Student: What surface does the binder cover on this target, the D,D-heptose 1,7-bisphosphate phosphatase from Eubacteriales?

Target: MKVVFLDRDGTIIEDYPDEKWGEVKTPVFLNGAIHTLKRLRESNYEIIILTNQYIINQGIISLEQYYEFTRRLVNILLDNDIVLKDIFFCPHTKEEGCKCYKPKPGLFEQATLKYPNIDLDESLLVGDSFCDIELGNRVGIKTYGINIKSDQFEYIEIESLQKLTDLLDLKEINIK

Starting binder: QKDKIKLFISMLENLIIQISYMRKFEKEYKKKKKKDDDDDDNDKDEQFLKILKSQVENSAPELFEFAPEFFEEIFEESQ

The predicted pose of the binder on its target:
Amino acid sequence: MKVVFLDRDGTIIEDYPDEKWGEVKTPVFLNGAIHTLKRLRESNYEIIILTNQYIINQGIISLEQYYEFTRRLVNILLDNDIVLKDIFFCPHTKEEGCKCYKPKPGLFEQATLKYPNIDLDESLLVGDSFCDIELGNRVGIKTYGINIKSDQFEYIEIESLQKLTDLLDLKEINIK
Amino acid sequence: QKDKIKLFISMLENLIIQISYMRKFEKEYKKKKKKDDDDDDNDKDEQFLKILKSQVENSAPELFEFAPEFFEEIFEESQ
């Protein structure tokens, strides 16, 4: 199966300063994000979220709050006929020294262990931070960075997730 | 040593909370479905329960990988 690995905050939904997350009850999708996710599903991409949620172990939100927020996210996506394949999250702070805090590959490795039929050559990764771009380079997957400037990593710079619809349109033309 | 023990305890505490939340949600889902089987919210709750079970399952391999290292360090410290 081919997969789009997505960061959550700043990639598909609005991001906030850490201290504000306790007040955010419902995800706010970025402009064009839902449309792009529908196009990805129509193009036979499975959607897997890989997300750092260190504010959980910082105590800013609880695991219960994380799951309630995730429930609302899943419900909004399903209302738009978008089914997620899976979500992998890291609740640890960087200082805790876990293996899953991006750019460490633990979340990606959990996904590939669970789904050994992922075709990495046909898959891609999208994120809005350096940890996502570095992860993509570490694991050898085609990587897109939203509004990121870097000379350290190999990636395709895009302005928003919606830019992927242009790439999907080009693939459709080439197939014909 | 102390940092690795802290991480192991944190992983275990998180997993216990995740399992508790999952069990509570599943019980409430089953009650709700029994009362109103044709509610459209049942399909959404079923999809979320699937994701929730998956996230709980995804956390267990991380803890399992950590546990052997934790026990080895305990033996080294006791020497």
């Amino acid at each position: 199966m081919k997969v789009v690995f997505l960061d959550r905050d700043g990639t598909i939904i609005e991001d906030y300063p850490d201290e504000k997350w306790g007040e955010v009850k419902t995800p706010v999708f970025l402009n064009g994000a839902i449309h792009t996710l529908k196009r990805l599903r129509e193009s036979n991409y499975e959607i897997i979220i890989l997300t750092n949620q260190y504010i959980i172990n910082q105590g800013i939100i609880s695991l219960e709050q994380y799951y309630e927020f995730t429930r609302r996210l899943v419900n909004i996506l399903l209302d738009n006929d978008i089914v997620l394949k899976d979500i992998f999250f890291c609740p640890h702070t960087k200082e805790e020294g876990c293996k899953c805090y991006k750019p460490k590959p633990g979340l990606f490795e959990q996904a590939t262990l669970k789904y050994p039929n992922i075709d990495l050559d046909e898959s891609l990764l999208v994120g809005d931070s350096f940890c996502d771009i570095e992860l993509g380079n570490r694991v050898g997957i085609k990587t897109y960075g939203i509004n990121i400037k870097s000379d350290q990593f190999e990636y395709i710079e895009i302005e928003s997730l919606q830019k992927l619809t242009d790439l999907l349109d080009l693939k459709e033309i080439n197939i014909k | 040593q102390k940092d690795k023990i802290k991480l192991f305890i944190s992983m275990l505490e998180n997993l216990i909370i995740q399992i508790s939340y999952m069990r509570k949600f599943e019980k409430e889902y089953k009650k709700k479905k029994k009362k109103d089987d044709d509610d459209d919210d049942n399909d959404k709750d079923e999809q979320f329960l699937k994701i929730l079970k998956s996230q709980v399952e995804n956390s267990a391999p991380e803890l399992f990988e950590f546990a052997p290292e934790f026990f080895e360090e305990i033996f080294e410290e006791s020497q």

Tutor: Its two helices cover the target helix bearing L63, Y67 and R71, the strand from D86 to F89, and nearby loops. However plausible they seem, all structures and binding effects here are only predictions.

Student: What do the binder edits Y21H and F48E do?

Tutor: Y21 rests on target E64 and Y67 and hydrogen-bonds to E68; F48 lies against target Y67, T70, R71 and V74. The mutant is far less likely to bind, by the model, and has no reliable placement. Burying a charge in place of F48 may be costly, though either edit could be responsible.

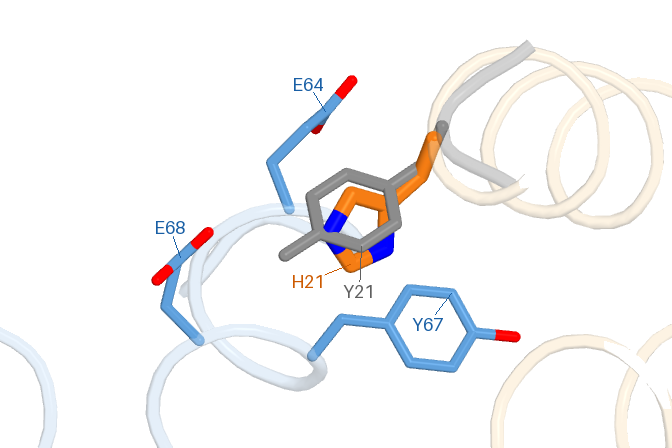
Y21H, overlaid on the parent's pose, near target E64, Y67 and E68, with the old side chain gray, the new orange and target residues blue. Throughout, dashed lines are the polar contacts of just the one model drawn; the text goes by what most predictions agree on, which may be fewer bonds.

Student: And S54T with Q55N?

Tutor: S54 hydrogen-bonds to target D86 and K114; Q55 bonds to target Y66 and touches Y67, I87 and F89. The pair ranks about level, so the parent stays. T54 keeps serine's bonds and reaches target F88, while N55 bonds to target Y67 and the I87 backbone, apparently an even exchange.

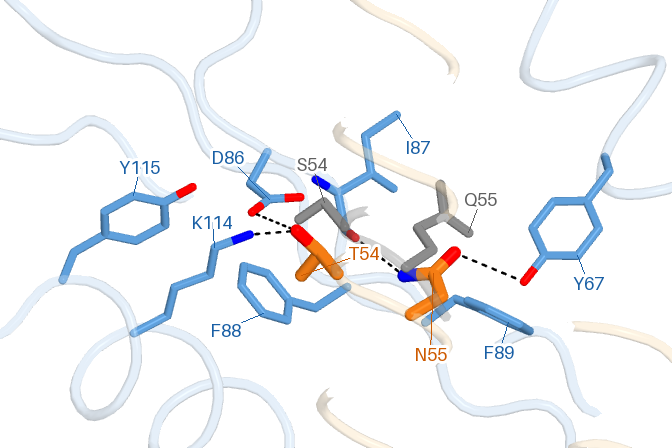
S54T and Q55N near target Y67, D86, I87 and K114.

Student: What about K44N and E62Y?

Tutor: K44 touches target N75 and L78 and forms a salt bridge with D79; E62 grazes target H92, C98, C100 and Q110. These edits are predicted to diminish binding. N44 only hydrogen-bonds to D79, and losing the charge pair may outweigh Y62's new contacts with target K99 and C100.

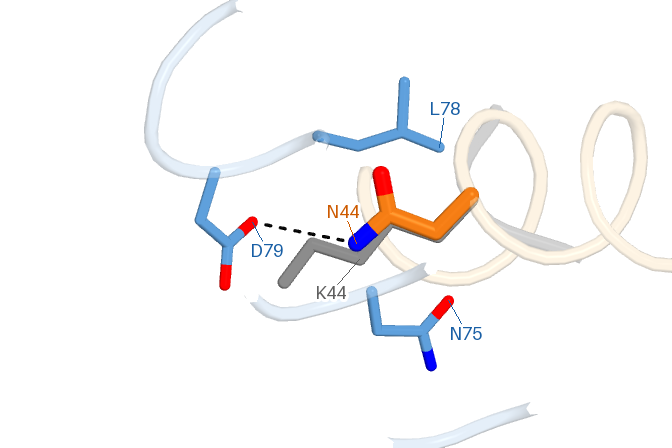
K44N near target N75, L78 and D79.

Student: Y21D with L52A?

Tutor: Y21 and L52 both lean on target Y67. This mutant ranks far worse, and the model cannot place it confidently. Both edits probably strip cover from that ring, and aspartate would face the acidic target E64 and E68.

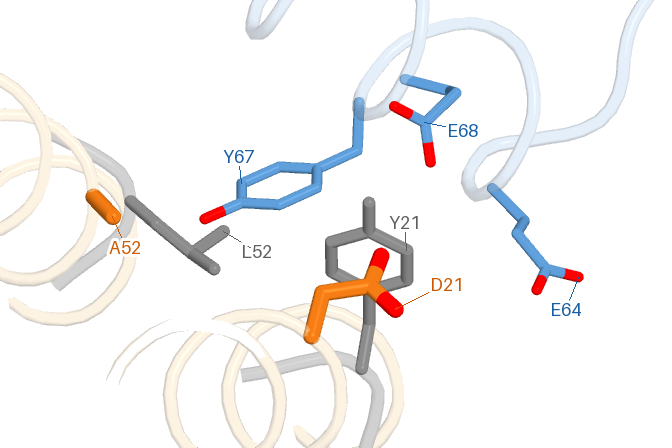
Y21D and L52A near target E64, Y67 and E68.

Student: How about L52H and E65L?

Tutor: L52 sits against target Y67, and E65 just brushes target K99. The pair is predicted to be very harmful. H52 still meets Y67 and L65 has no lasting contact, so the contacts explain little. A polar ring may suit leucine's greasy niche poorly.

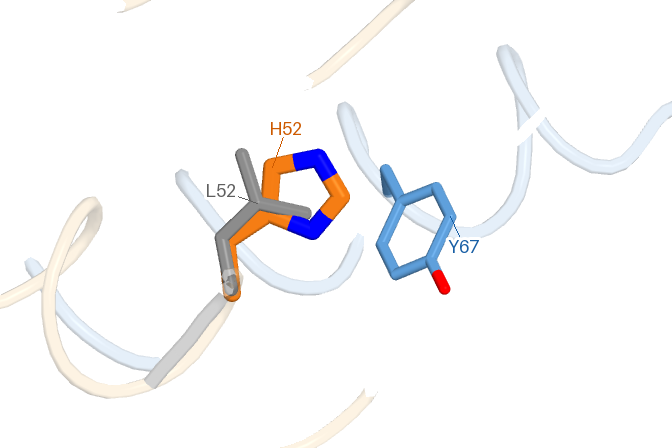
L52H beside target Y67.

Student: What happens with I51L and S54R?

Tutor: I51 touches target I87, and S54 bonds to target D86 and K114. The ranking hardly moves. L51 also reaches target L84 and D86, and R54 bonds to the target K85 backbone. Those gains may be offset as F48 loses target Y67 and Q55 loses target F89.

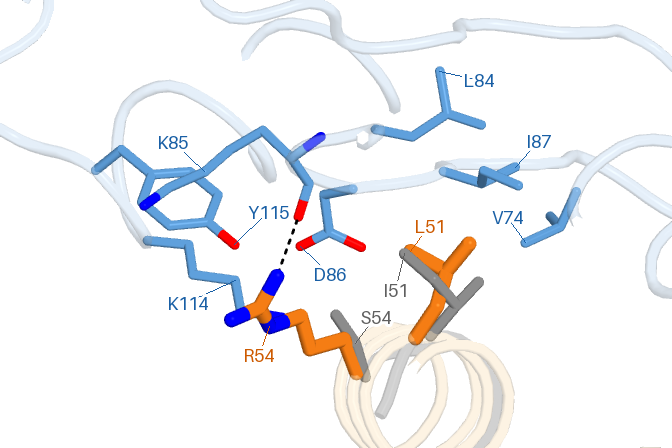
I51L and S54R near target L84, K85, D86 and I87.

Student: And Q18M with Q55N?

Tutor: Q18 touches target L63 and Y67, hydrogen-bonding to the latter, while Q55 bonds to target Y66. This mutant is more likely to bind, by the model, and becomes the parent. M18 gives L63 and Y67 a nonpolar neighbour, and N55 bonds to Y67 and the target I87 backbone. Methionine may matter most, since Q55N with S54T is neutral, but neither edit is isolated.

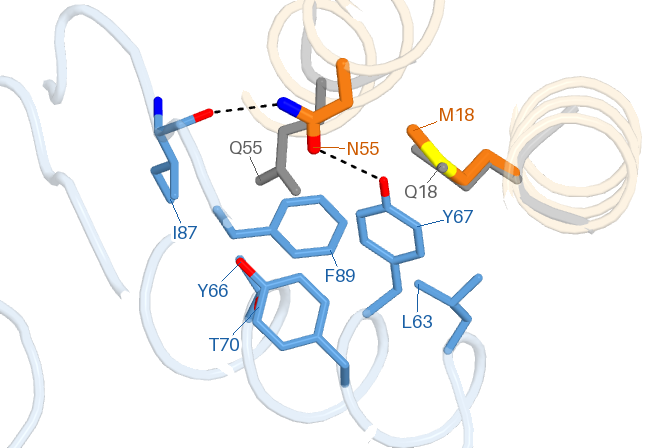
Q18M and Q55N near target L63, Y67, I87 and F89.

Student: On that parent, what do N58A and P61I do?

Tutor: N58 rests on target F88, and P61 has no steady contact. Together the edits are predicted to boost binding, so both carry forward. A58 touches target F88 and Q110, and I61 reaches target L113. Added hydrophobic contact could explain it, as could a steadier helix without proline.

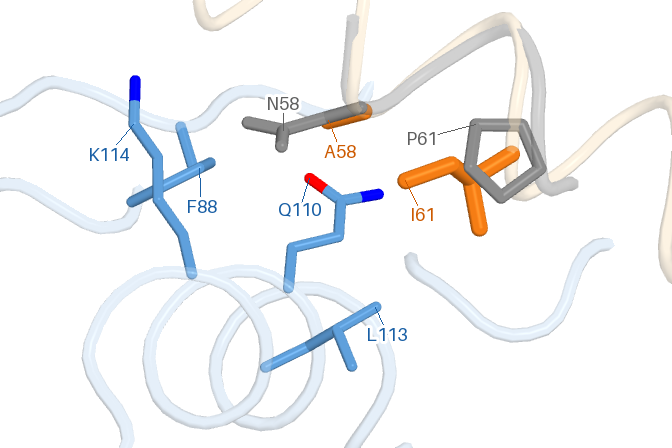
N58A and P61I near target F88, Q110 and L113.

Student: Y21F with E62Q?

Tutor: Y21 lies on target E64, Y67 and E68, bonding to E68; E62 skims target K99, C100 and Q110. The pair is predicted to be harmless, without displacing the parent. F21 loses E68 but keeps E64 and Y67, suggesting the ring matters more than its hydroxyl. Q62 remains peripheral.

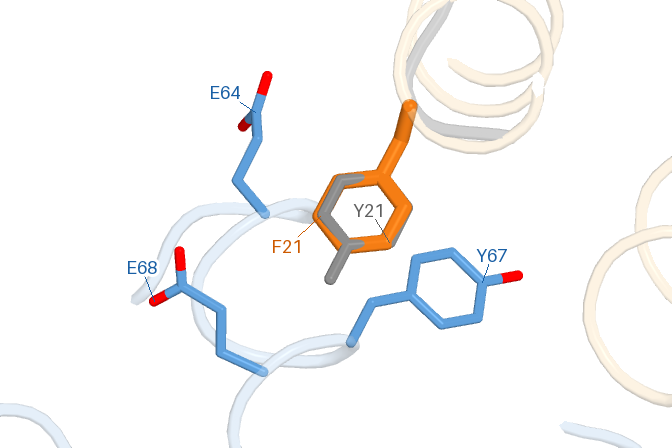
Y21F near target E64, Y67 and E68.

Student: What about N14Y and M18F?

Tutor: N14 bonds to target N57 and touches L63; M18 now lies on target L63 and F89. By the model, the mutant is much less likely to bind. Y14 adds target I56 and P91, and F18 adds Y67, but binder S10 loses its bonds to target N57 and E96. The bulky rings may push the first helix out of position.

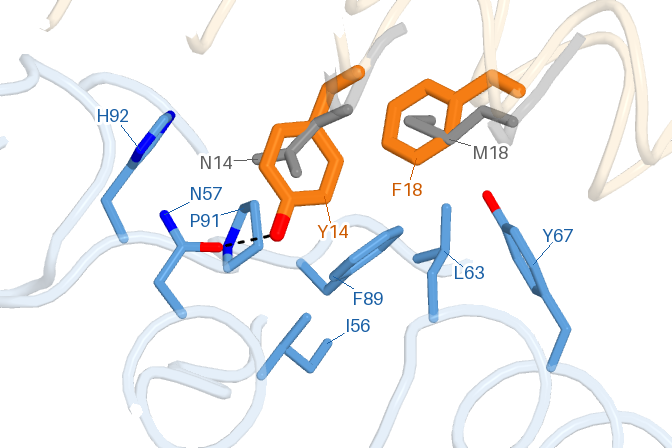
N14Y and M18F near target N57, L63, Y67 and P91.

Student: And D3K with K24G?

Tutor: Neither D3 nor K24 holds on to the target. Predicted binding is essentially unchanged. K3 bonds to the target E95 backbone and G24 makes no lasting contact, while binder F25 slips off target R71, perhaps cancelling any gain.

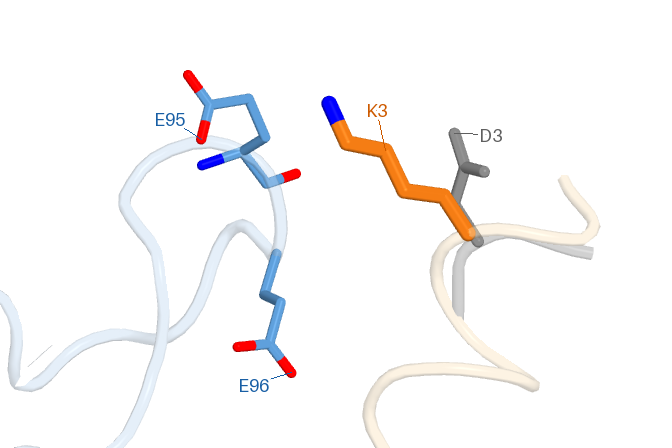
D3K near target E95 and E96.

Student: What if D3K accompanies Y21F?

Tutor: D3 has no steady partner, while Y21 bonds to target E68. This ranks alongside the parent. K3 only grazes target E95, so its earlier bond looks unreliable, and F21 keeps target E64 and Y67.

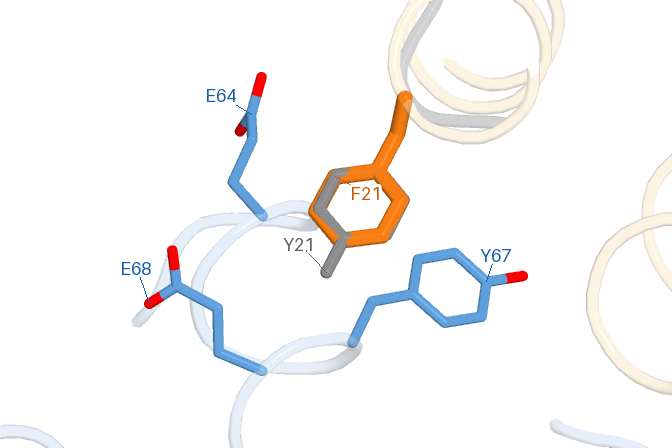
Y21F beside target E64, Y67 and E68.

Student: How do the charge reversals K30E and D39K fare?

Tutor: Neither K30 nor the loop residue D39 engages the target. The swaps are predicted to be harmless, probably because their replacements stay clear too.

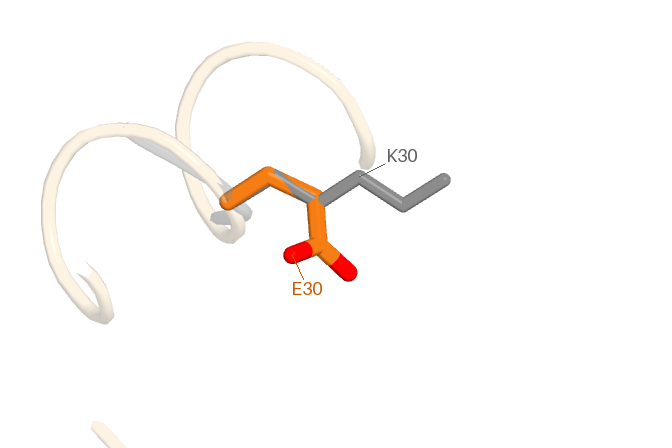
K30E, with no target residue close enough to draw.

Student: D39K with Q47A?

Tutor: D39 makes no steady contact, but Q47 touches target L78 and bonds to the L84 backbone. The mutant is about as likely to bind, by the model. K39 stays free and A47 merely brushes target V74 and L78, so glutamine's bond seems dispensable.

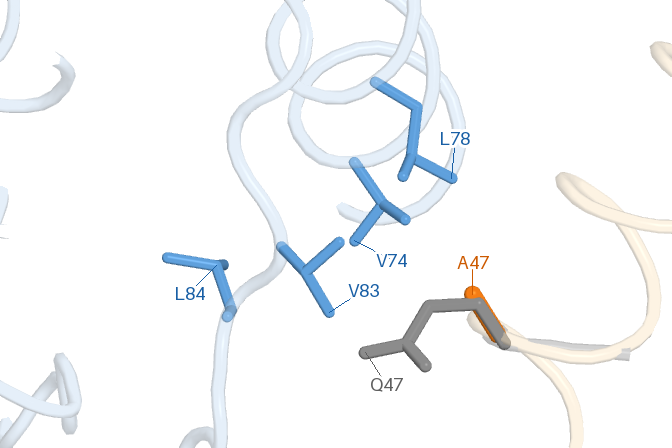
Q47A near target V74, L78 and L84.

Student: And Y21F with E65N?

Tutor: Y21 has its bond to target E68, and E65 has no steady partner in this parent. The ranking holds level. N65 finds no partner either, and F21 again covers target E64 and Y67, which seems sufficient.

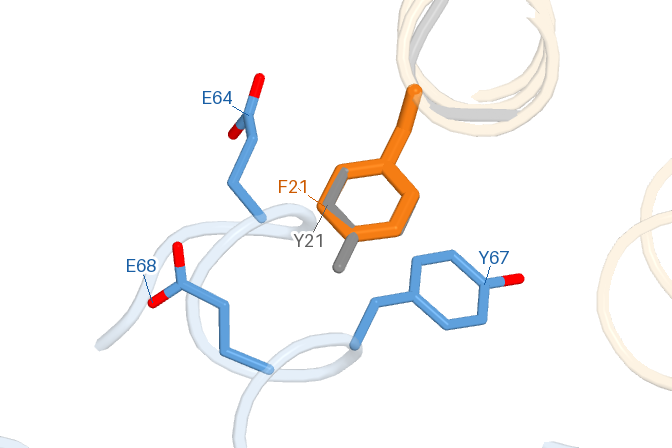
Y21F against target E64, Y67 and E68.

Student: Q47A with E76R?

Tutor: Q47 contacts target L78 and L84, while E76 is off the interface. No real change in binding is predicted. A47 barely reaches the target and R76 stays clear. Binder D45 loses its salt bridge to target R71, but K32's like charge also leaves R71, possibly compensating.

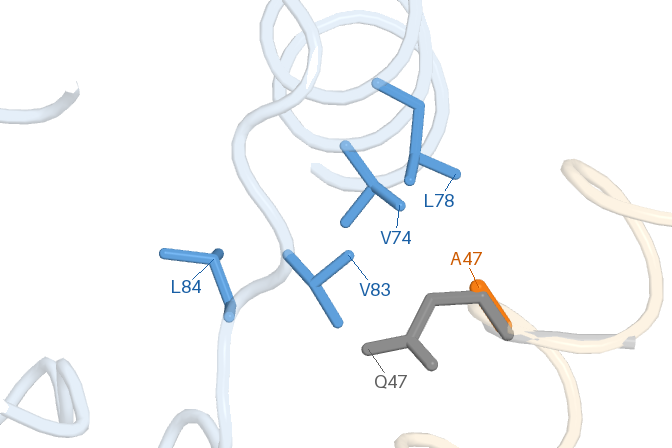
Q47A beside target V74, L78 and L84.

Student: Which design ranks best overall?

Tutor: The parent carrying Q18M, Q55N, N58A and P61I. It ranks better than the start, with a confidently predicted interface.

Final binder: QKDKIKLFISMLENLIIMISYMRKFEKEYKKKKKKDDDDDDNDKDEQFLKILKSNVEASAIELFEFAPEFFEEIFEESQ

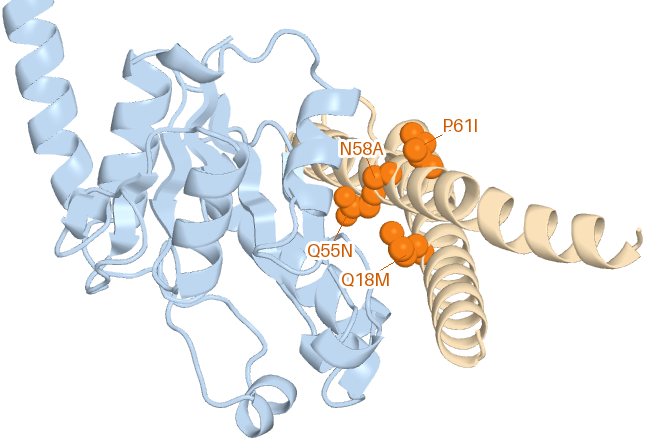
The final complex, with the target pale blue, the binder pale orange and changed side chains as orange spheres.

Student: So what does this target want from a binder?

Tutor: The predictions favor nonpolar cover around target L63, Y67 and F89, from methionine at binder position 18, tyrosine or phenylalanine at 21, phenylalanine at 48 and leucine at 52. Alanine at 58 and isoleucine at 61 extend it to target F88 and L113. Polar contacts flank this patch: binder S10 and N14 meet target N57, binder N55 meets the target I87 backbone, and binder K44 pairs with target D79. Binder positions 47, 51 and 54 allow some variation, and the distant charge swaps make little difference.

With edits always paired, blame is uncertain, but the predictions argue against histidine or aspartate at 21, glutamate at 48, alanine or histidine at 52, losing the charge at 44, and bulky rings at both 14 and 18.